# Designing a minibinder around a tyrosine loop

A tyrosine sits on a surface loop of a glutamine amidotransferase from Actinomycetes, with a leucine and a phenylalanine close by. This enzyme is our target, and a 94-residue minibinder is modelled against that loop and the surface around it. All structures and binding changes here are computed predictions, not laboratory observations.

Target: MTGRPFLLLTSRVDDALAAQERAAFLRLTGLGDDAVVHVRLEQGPVLPLDVTAYAGVVLGGSPFTVSEPDSAKSATERRVEGELTVLVRELVERQVPYLGLCYGVGATSLALGGVVDRTYGEPVGTTTVRITDAGRDDPVFGALPDTFAAFVGHKEAATEPPPGAVVVATSDACPVQAYRVGSCAWVTQFHPELEVETFVERIRAYAHLGYFRPDEQDAIIDVVRAADVSAAHDVLRRFVAAFR

Starting binder: NKKKKKKGKNIKNLFFLFQFVDLLEKLGFKVKDQFKDGKITKEKFKELAKKLEEYLSAQSPEVGKKFKEFAKEKLKSDEDSVELSDLVDWYAEN

Each step makes one or more changes to the template, meaning the best binder so far, and is compared with it.

## The first helix and the tyrosine loop

Q: What happens when K26F, A58V and V88A are made together?

A: Predicted affinity decreases sharply, and the model cannot place the variant reliably. In the template, binder Lys26 forms salt bridges with the target's Glu68 and Glu77, while binder Ala58 meets target Ser71 and Ala72, and binder Val88 meets target Tyr211. Phenylalanine cannot pair with those acids, though any of the changes could be responsible.

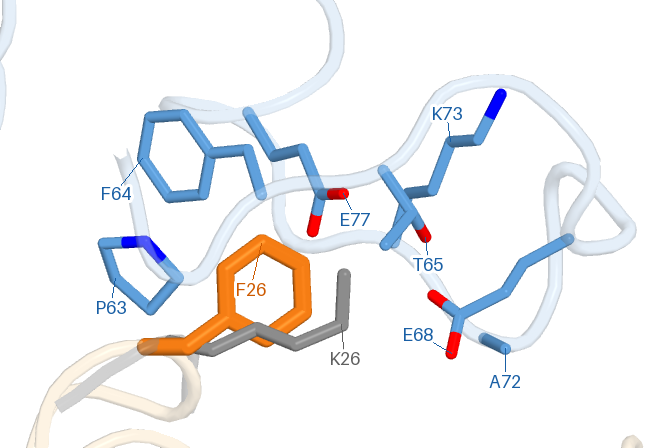
K26F laid onto the template's pose near target Glu68 and Glu77, with the old side chain gray, the new one orange and target residues blue. Dashes in these pictures mark polar contacts in a single prediction; a bond that most other predictions lack is treated as absent in the text.

Q: How do F18Q and E25S in the first helix fare, along with F29T just beyond it?

A: The modelled interface deteriorates. Binder Phe18 lies against the target's Phe199, Arg202 and Tyr206, whereas glutamine offers only a hydrogen bond to Tyr206. Binder Ser25 loses the glutamate's salt bridge to target Arg12, and position 29 makes no lasting contact either way. Lost nonpolar packing is a plausible cause, though not an isolated one.

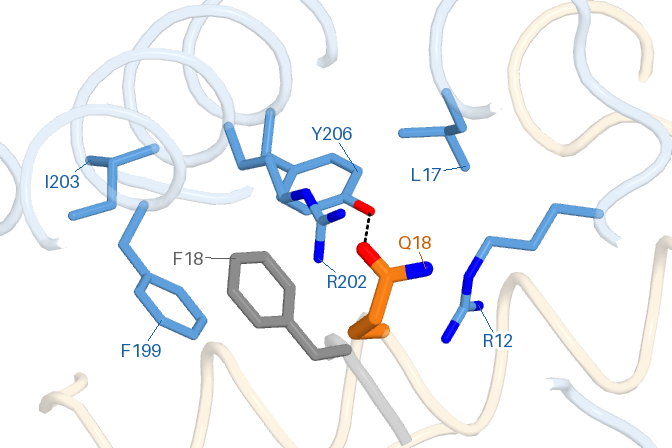
F18Q beside target Phe199, Arg202 and Tyr206.

Q: What does L84F do in the fourth helix?

A: It is predicted to strengthen binding, and it enters the template. Both leucine and phenylalanine rest on the target's Leu209 and Tyr211, so the broader, flat ring probably fits the same surface better. The binder's first helix also adjusts, bringing its Leu14 against target Phe199.

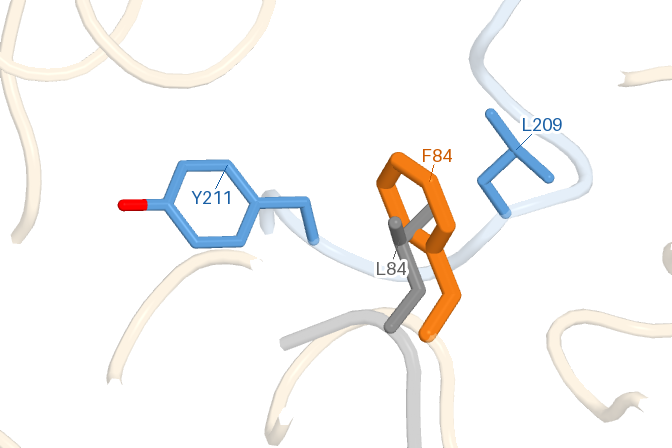
L84F beside target Leu209 and Tyr211.

Q: And K9R, in the loop before the first helix?

A: Predicted affinity is essentially unchanged, so the template stays. Like lysine, arginine hydrogen-bonds to the backbone of target Tyr211 and lies along that residue and Phe212. It stops packing against target Glu216, but its backbone still bonds there. Either long, basic side chain seems to serve.

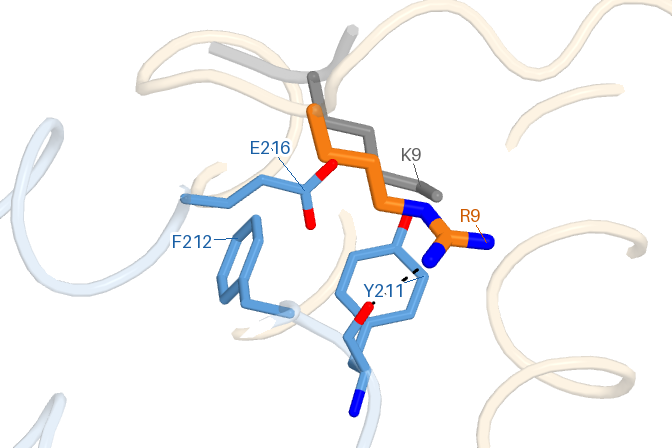
K9R beside target Tyr211, Phe212 and Glu216.

Q: What comes of combining K9L, L14M and Q59E?

A: Together they are predicted to weaken binding. Binder Leu9 gives up the target's Tyr211, Phe212 and Glu216 and touches Ala219 instead. In the second helix, binder Glu59 forms a salt bridge with target Arg118 but sits near the like-charged Glu68. Binder Met14 reaches further, to target Ile220 and Val224, which apparently does not offset the costs.

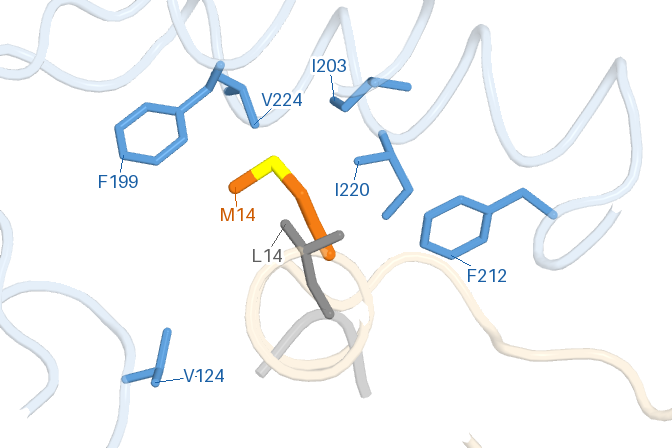
L14M among target Phe199, Ile203, Phe212, Ile220 and Val224.

Q: How does F84M compare with the template's ring?

A: Predicted affinity decreases. Methionine keeps the contact with target Leu209 but loses Tyr211. Together with the leucine result, this suggests that the position is best filled by a broad side chain spanning both.

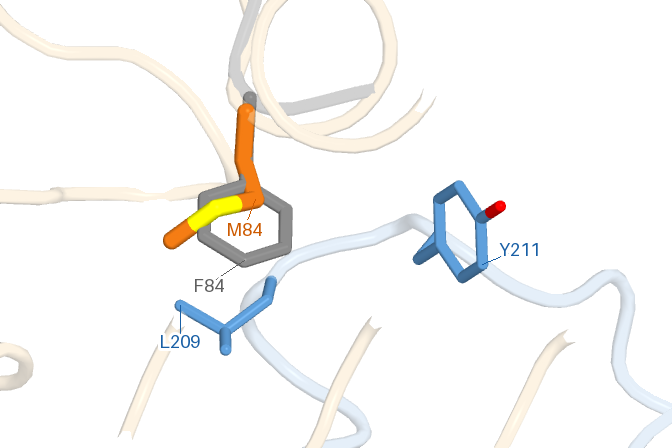
F84M beside target Leu209 and Tyr211.

## The edges of the interface

Q: What is the effect of E25A, F35Y and Y55W together?

A: The modelled interface deteriorates badly. Binder Tyr55, in the second helix, hydrogen-bonds to target Glu68 and rests on Ala72, while the bulkier tryptophan holds no stable contact. Binder Tyr35 only grazes target Leu209, where phenylalanine sits snugly. Position 25 makes little contact before or after, so the aromatic swaps are the likelier causes.

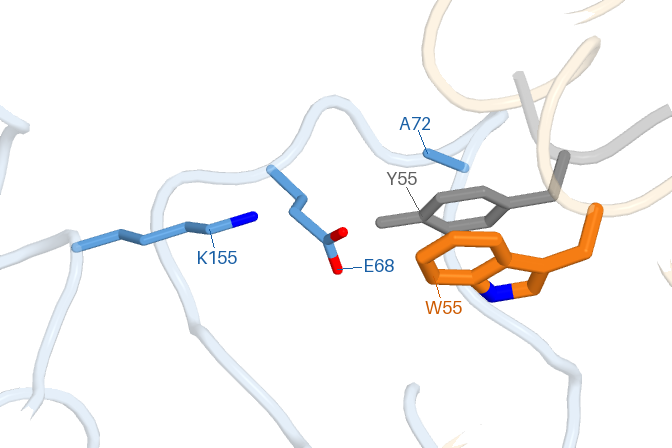
Y55W near target Glu68 and Ala72.

Q: What about D89F, in the fourth helix?

A: This change is predicted to weaken binding greatly. Aspartate only brushes target Tyr211, and phenylalanine settles against it. However, binder Lys9 loses its hydrogen bond and its packing at target Tyr211 and Phe212. The new ring may displace a more useful neighbor.

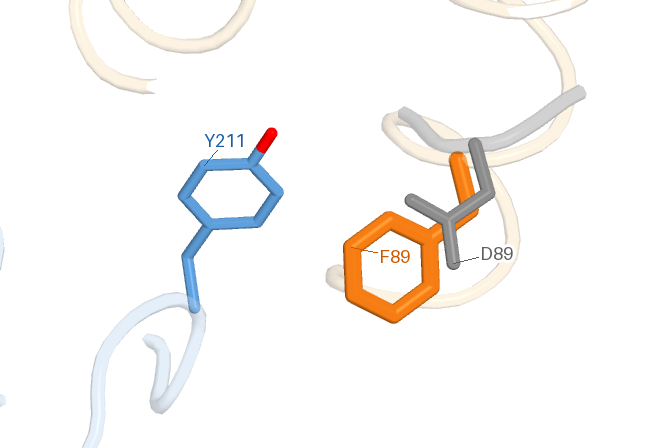
D89F beside target Tyr211.

## The first helix and the hydrophobic patch

Q: Where does I11S, at the start of the first helix, leave the design?

A: Predicted affinity goes down. Isoleucine leans on the target's Val223, while the small, polar serine hardly reaches it or Ile220. A salt bridge from binder Asp22 to target Arg202 also disappears. This spot appears to prefer a larger, nonpolar side chain.

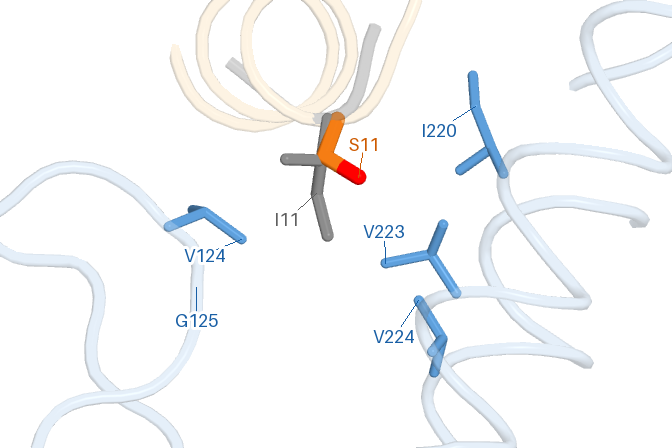
I11S near target Ile220 and Val223.

Q: What follows from L14A, L17A and F18M, all on one face of that helix?

A: The modelled interface holds about level, and the template is kept. Binder Ala14 loses target Phe199, and binder Ala17 loses target Phe212, yet both stay on the hydrophobic patch. Binder Met18 still covers target Phe199, Arg202 and Tyr206, unlike the earlier glutamine. Nonpolar character may matter more here than exact size.

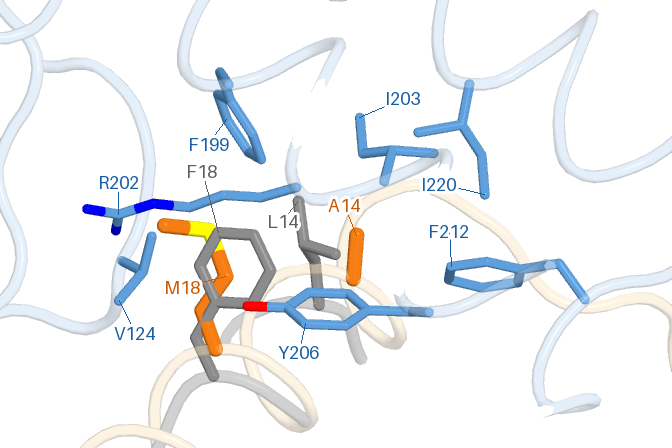
F18M and L14A against target Phe199, Ile203, Tyr206 and Phe212.

Q: How does the same helix respond to I11L, N13D and L17M?

A: The modelled interface improves, and all three changes are carried forward. Binder Met17 keeps the leucine's partners, target Tyr206, Tyr211 and Phe212. Binder Asp13 retains target Phe212 but not Tyr211, and binder Leu11 makes only glancing contacts. Further along, the backbone of binder Lys26 gains a hydrogen bond to target Ser74. These contacts do not clearly explain the gain.

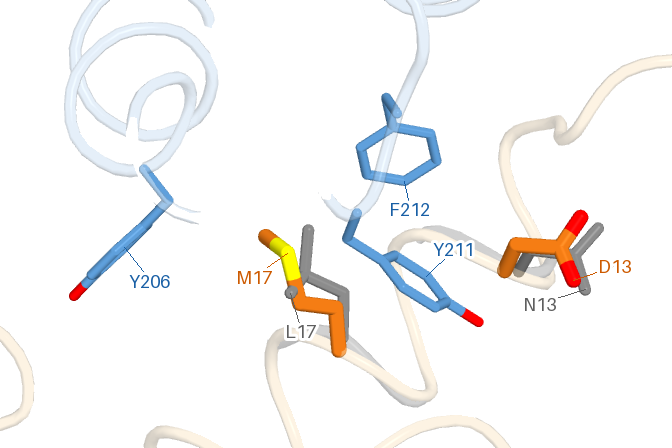
L17M and N13D beside target Tyr206, Tyr211 and Phe212.

## The leading loop and the polar contacts

Q: What does N10I do, just ahead of the first helix?

A: Predicted affinity decreases steeply. Isoleucine packs against target Ile220, which asparagine only skims, but binder Lys9 comes away from target Tyr211 and Phe212. As with D89F, a new hydrophobic contact seems to come at the expense of a better one.

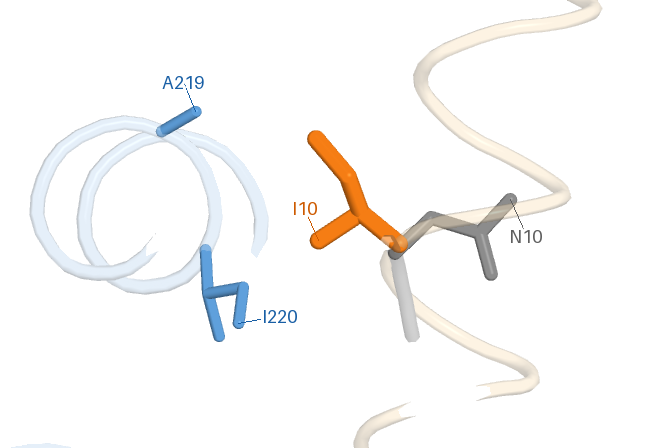
N10I near target Ala219 and Ile220.

Q: How do K9H, E25D and K32S work out as a set?

A: They are predicted to weaken binding substantially. Binder His9 keeps most of the lysine's contacts, including the bond to target Tyr211. Binder Asp25 trades a salt bridge with target Arg12 for hydrogen bonds to the backbone of Val13 and Asp14. Binder Ser32 loses a salt bridge with that same Asp14. The missing charge pairs may account for the drop.

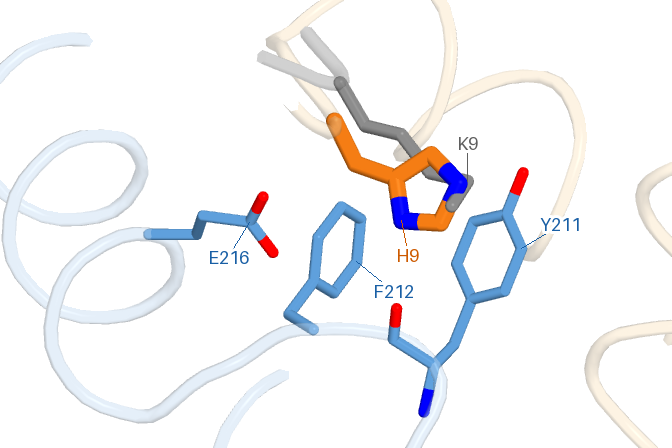
K9H beside target Tyr211, Phe212 and Glu216.

Q: What happens with K9M, D22V and K26H?

A: The modelled interface deteriorates severely, leaving no trustworthy pose. In the template, binder Asp22 pairs with target Arg12, binder Lys26 with target Glu68 and Glu77, and binder Lys9 bonds to target Tyr211. Removing all three charges probably costs too much, though their separate shares are unknown.

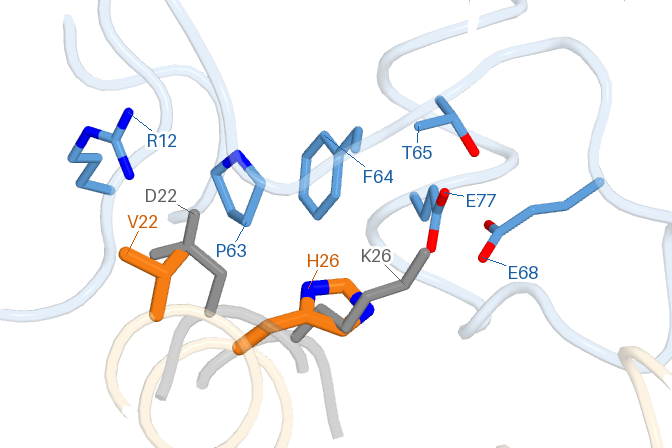
K26H and D22V near target Arg12, Glu68 and Glu77.

Q: And S85I, in the fourth helix?

A: Predicted affinity barely moves, so serine stays. Both side chains touch target Tyr211. Binder Phe15 gains contact with target Glu122 and His154, while binder Lys9 loses its bond to the Tyr211 backbone. That bond alone, then, probably does not explain the large drops with D89F and N10I.

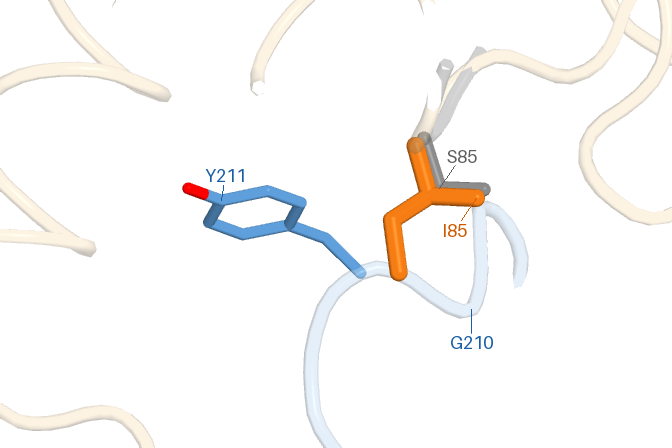
S85I beside target Gly210 and Tyr211.

Q: What do K6R and K9R do alongside V63K in the third helix?

A: Predicted affinity increases, and this variant becomes the template. Binder Arg6 forms a salt bridge with target Glu216, despite the nearby positive Arg213, where lysine has no steady partner. Binder Arg9 behaves as before, and position 63 stays clear of the target. Since K9R alone is neutral in an earlier template, the new bridge is a reasonable but unproven explanation.

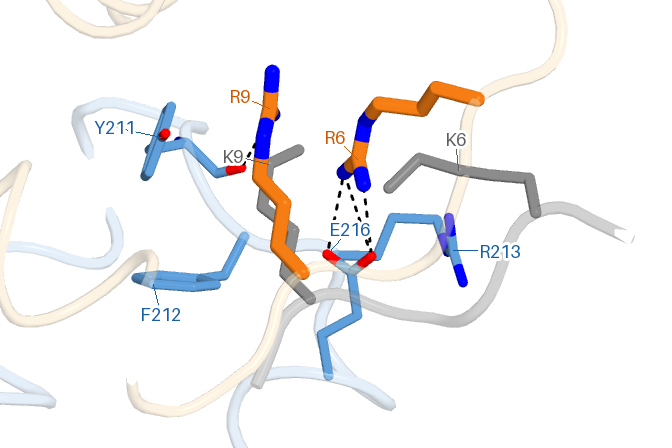
K9R and K6R near target Tyr211, Phe212, Arg213 and Glu216.

Q: What is the effect of K12Q, in the first helix?

A: The modelled interface is much the same, and the change is not kept. Lysine has no lasting target contact and glutamine only brushes target Pro123, so this position seems to contribute little.

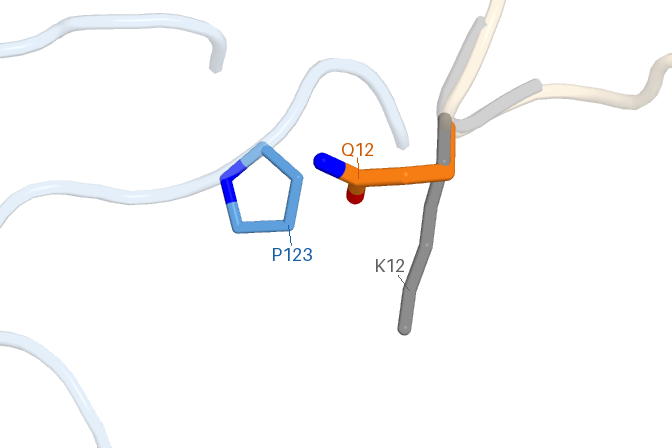
K12Q near target Pro123.

Q: How do G8K, D13S and L14I fare together?

A: The combination is predicted to weaken binding. Binder Lys8 gains contact with target Glu216, but binder Ser13 loses target Tyr211, which the aspartate touches in this template. Binder Ile14 exchanges target Phe199 for Ile220. The contacts single out no cause, and losing the flexible glycine could also matter.

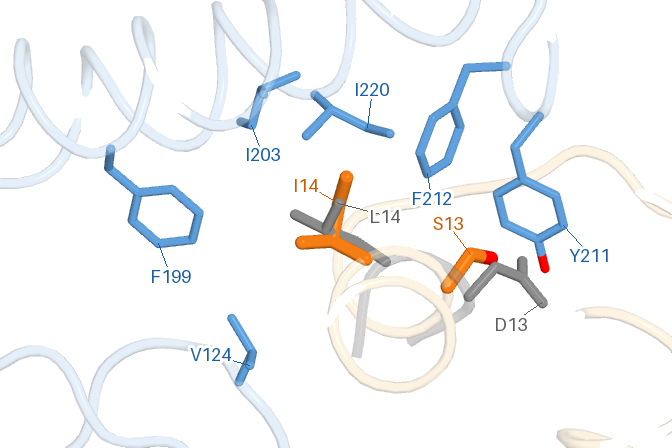
L14I and D13S near target Phe199, Tyr211, Phe212 and Ile220.

## The whole interface

The best design carries K6R, K9R, I11L, N13D, L17M, V63K and L84F. Its modelled pose is confident, and its predicted affinity is far higher than that of the starting binder.

Final binder: NKKKKRKGRNLKDLFFMFQFVDLLEKLGFKVKDQFKDGKITKEKFKELAKKLEEYLSAQSPEKGKKFKEFAKEKLKSDEDSVEFSDLVDWYAEN

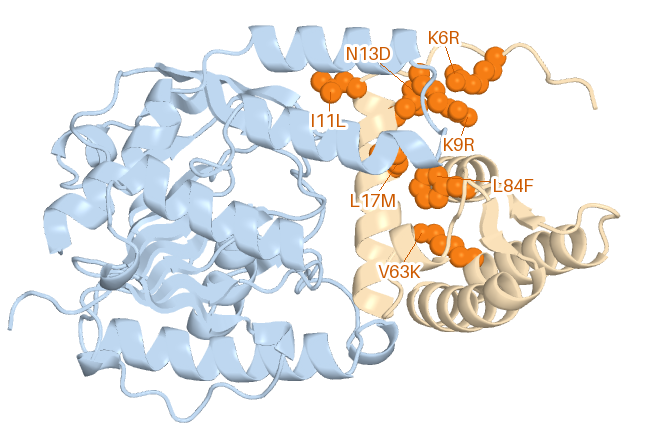
The final complex, with the target pale blue, the binder pale orange and side chains that differ from the start as orange spheres.

The predictions favor a binder that surrounds target Tyr211, with phenylalanine at binder position 84 spanning it and Leu209, and lysine or arginine at position 9 lying along it and Phe212. They favor nonpolar side chains at binder positions 11, 14, 17 and 18, with some freedom in size, the last three covering the target's Phe199, Ile203, Tyr206 and Phe212.

Around that patch, the better models pair binder Arg6 with target Glu216, binder Asp22 with target Arg12, and binder Lys26 with target Glu68 and Glu77, while binder Tyr55 bonds to Glu68. That evidence comes from combined changes and is less certain. The predictions argue against stripping away these polar contacts, and against hydrophobic bulk at binder positions 10 and 89, which appears to pull binder residue 9 off the tyrosine loop.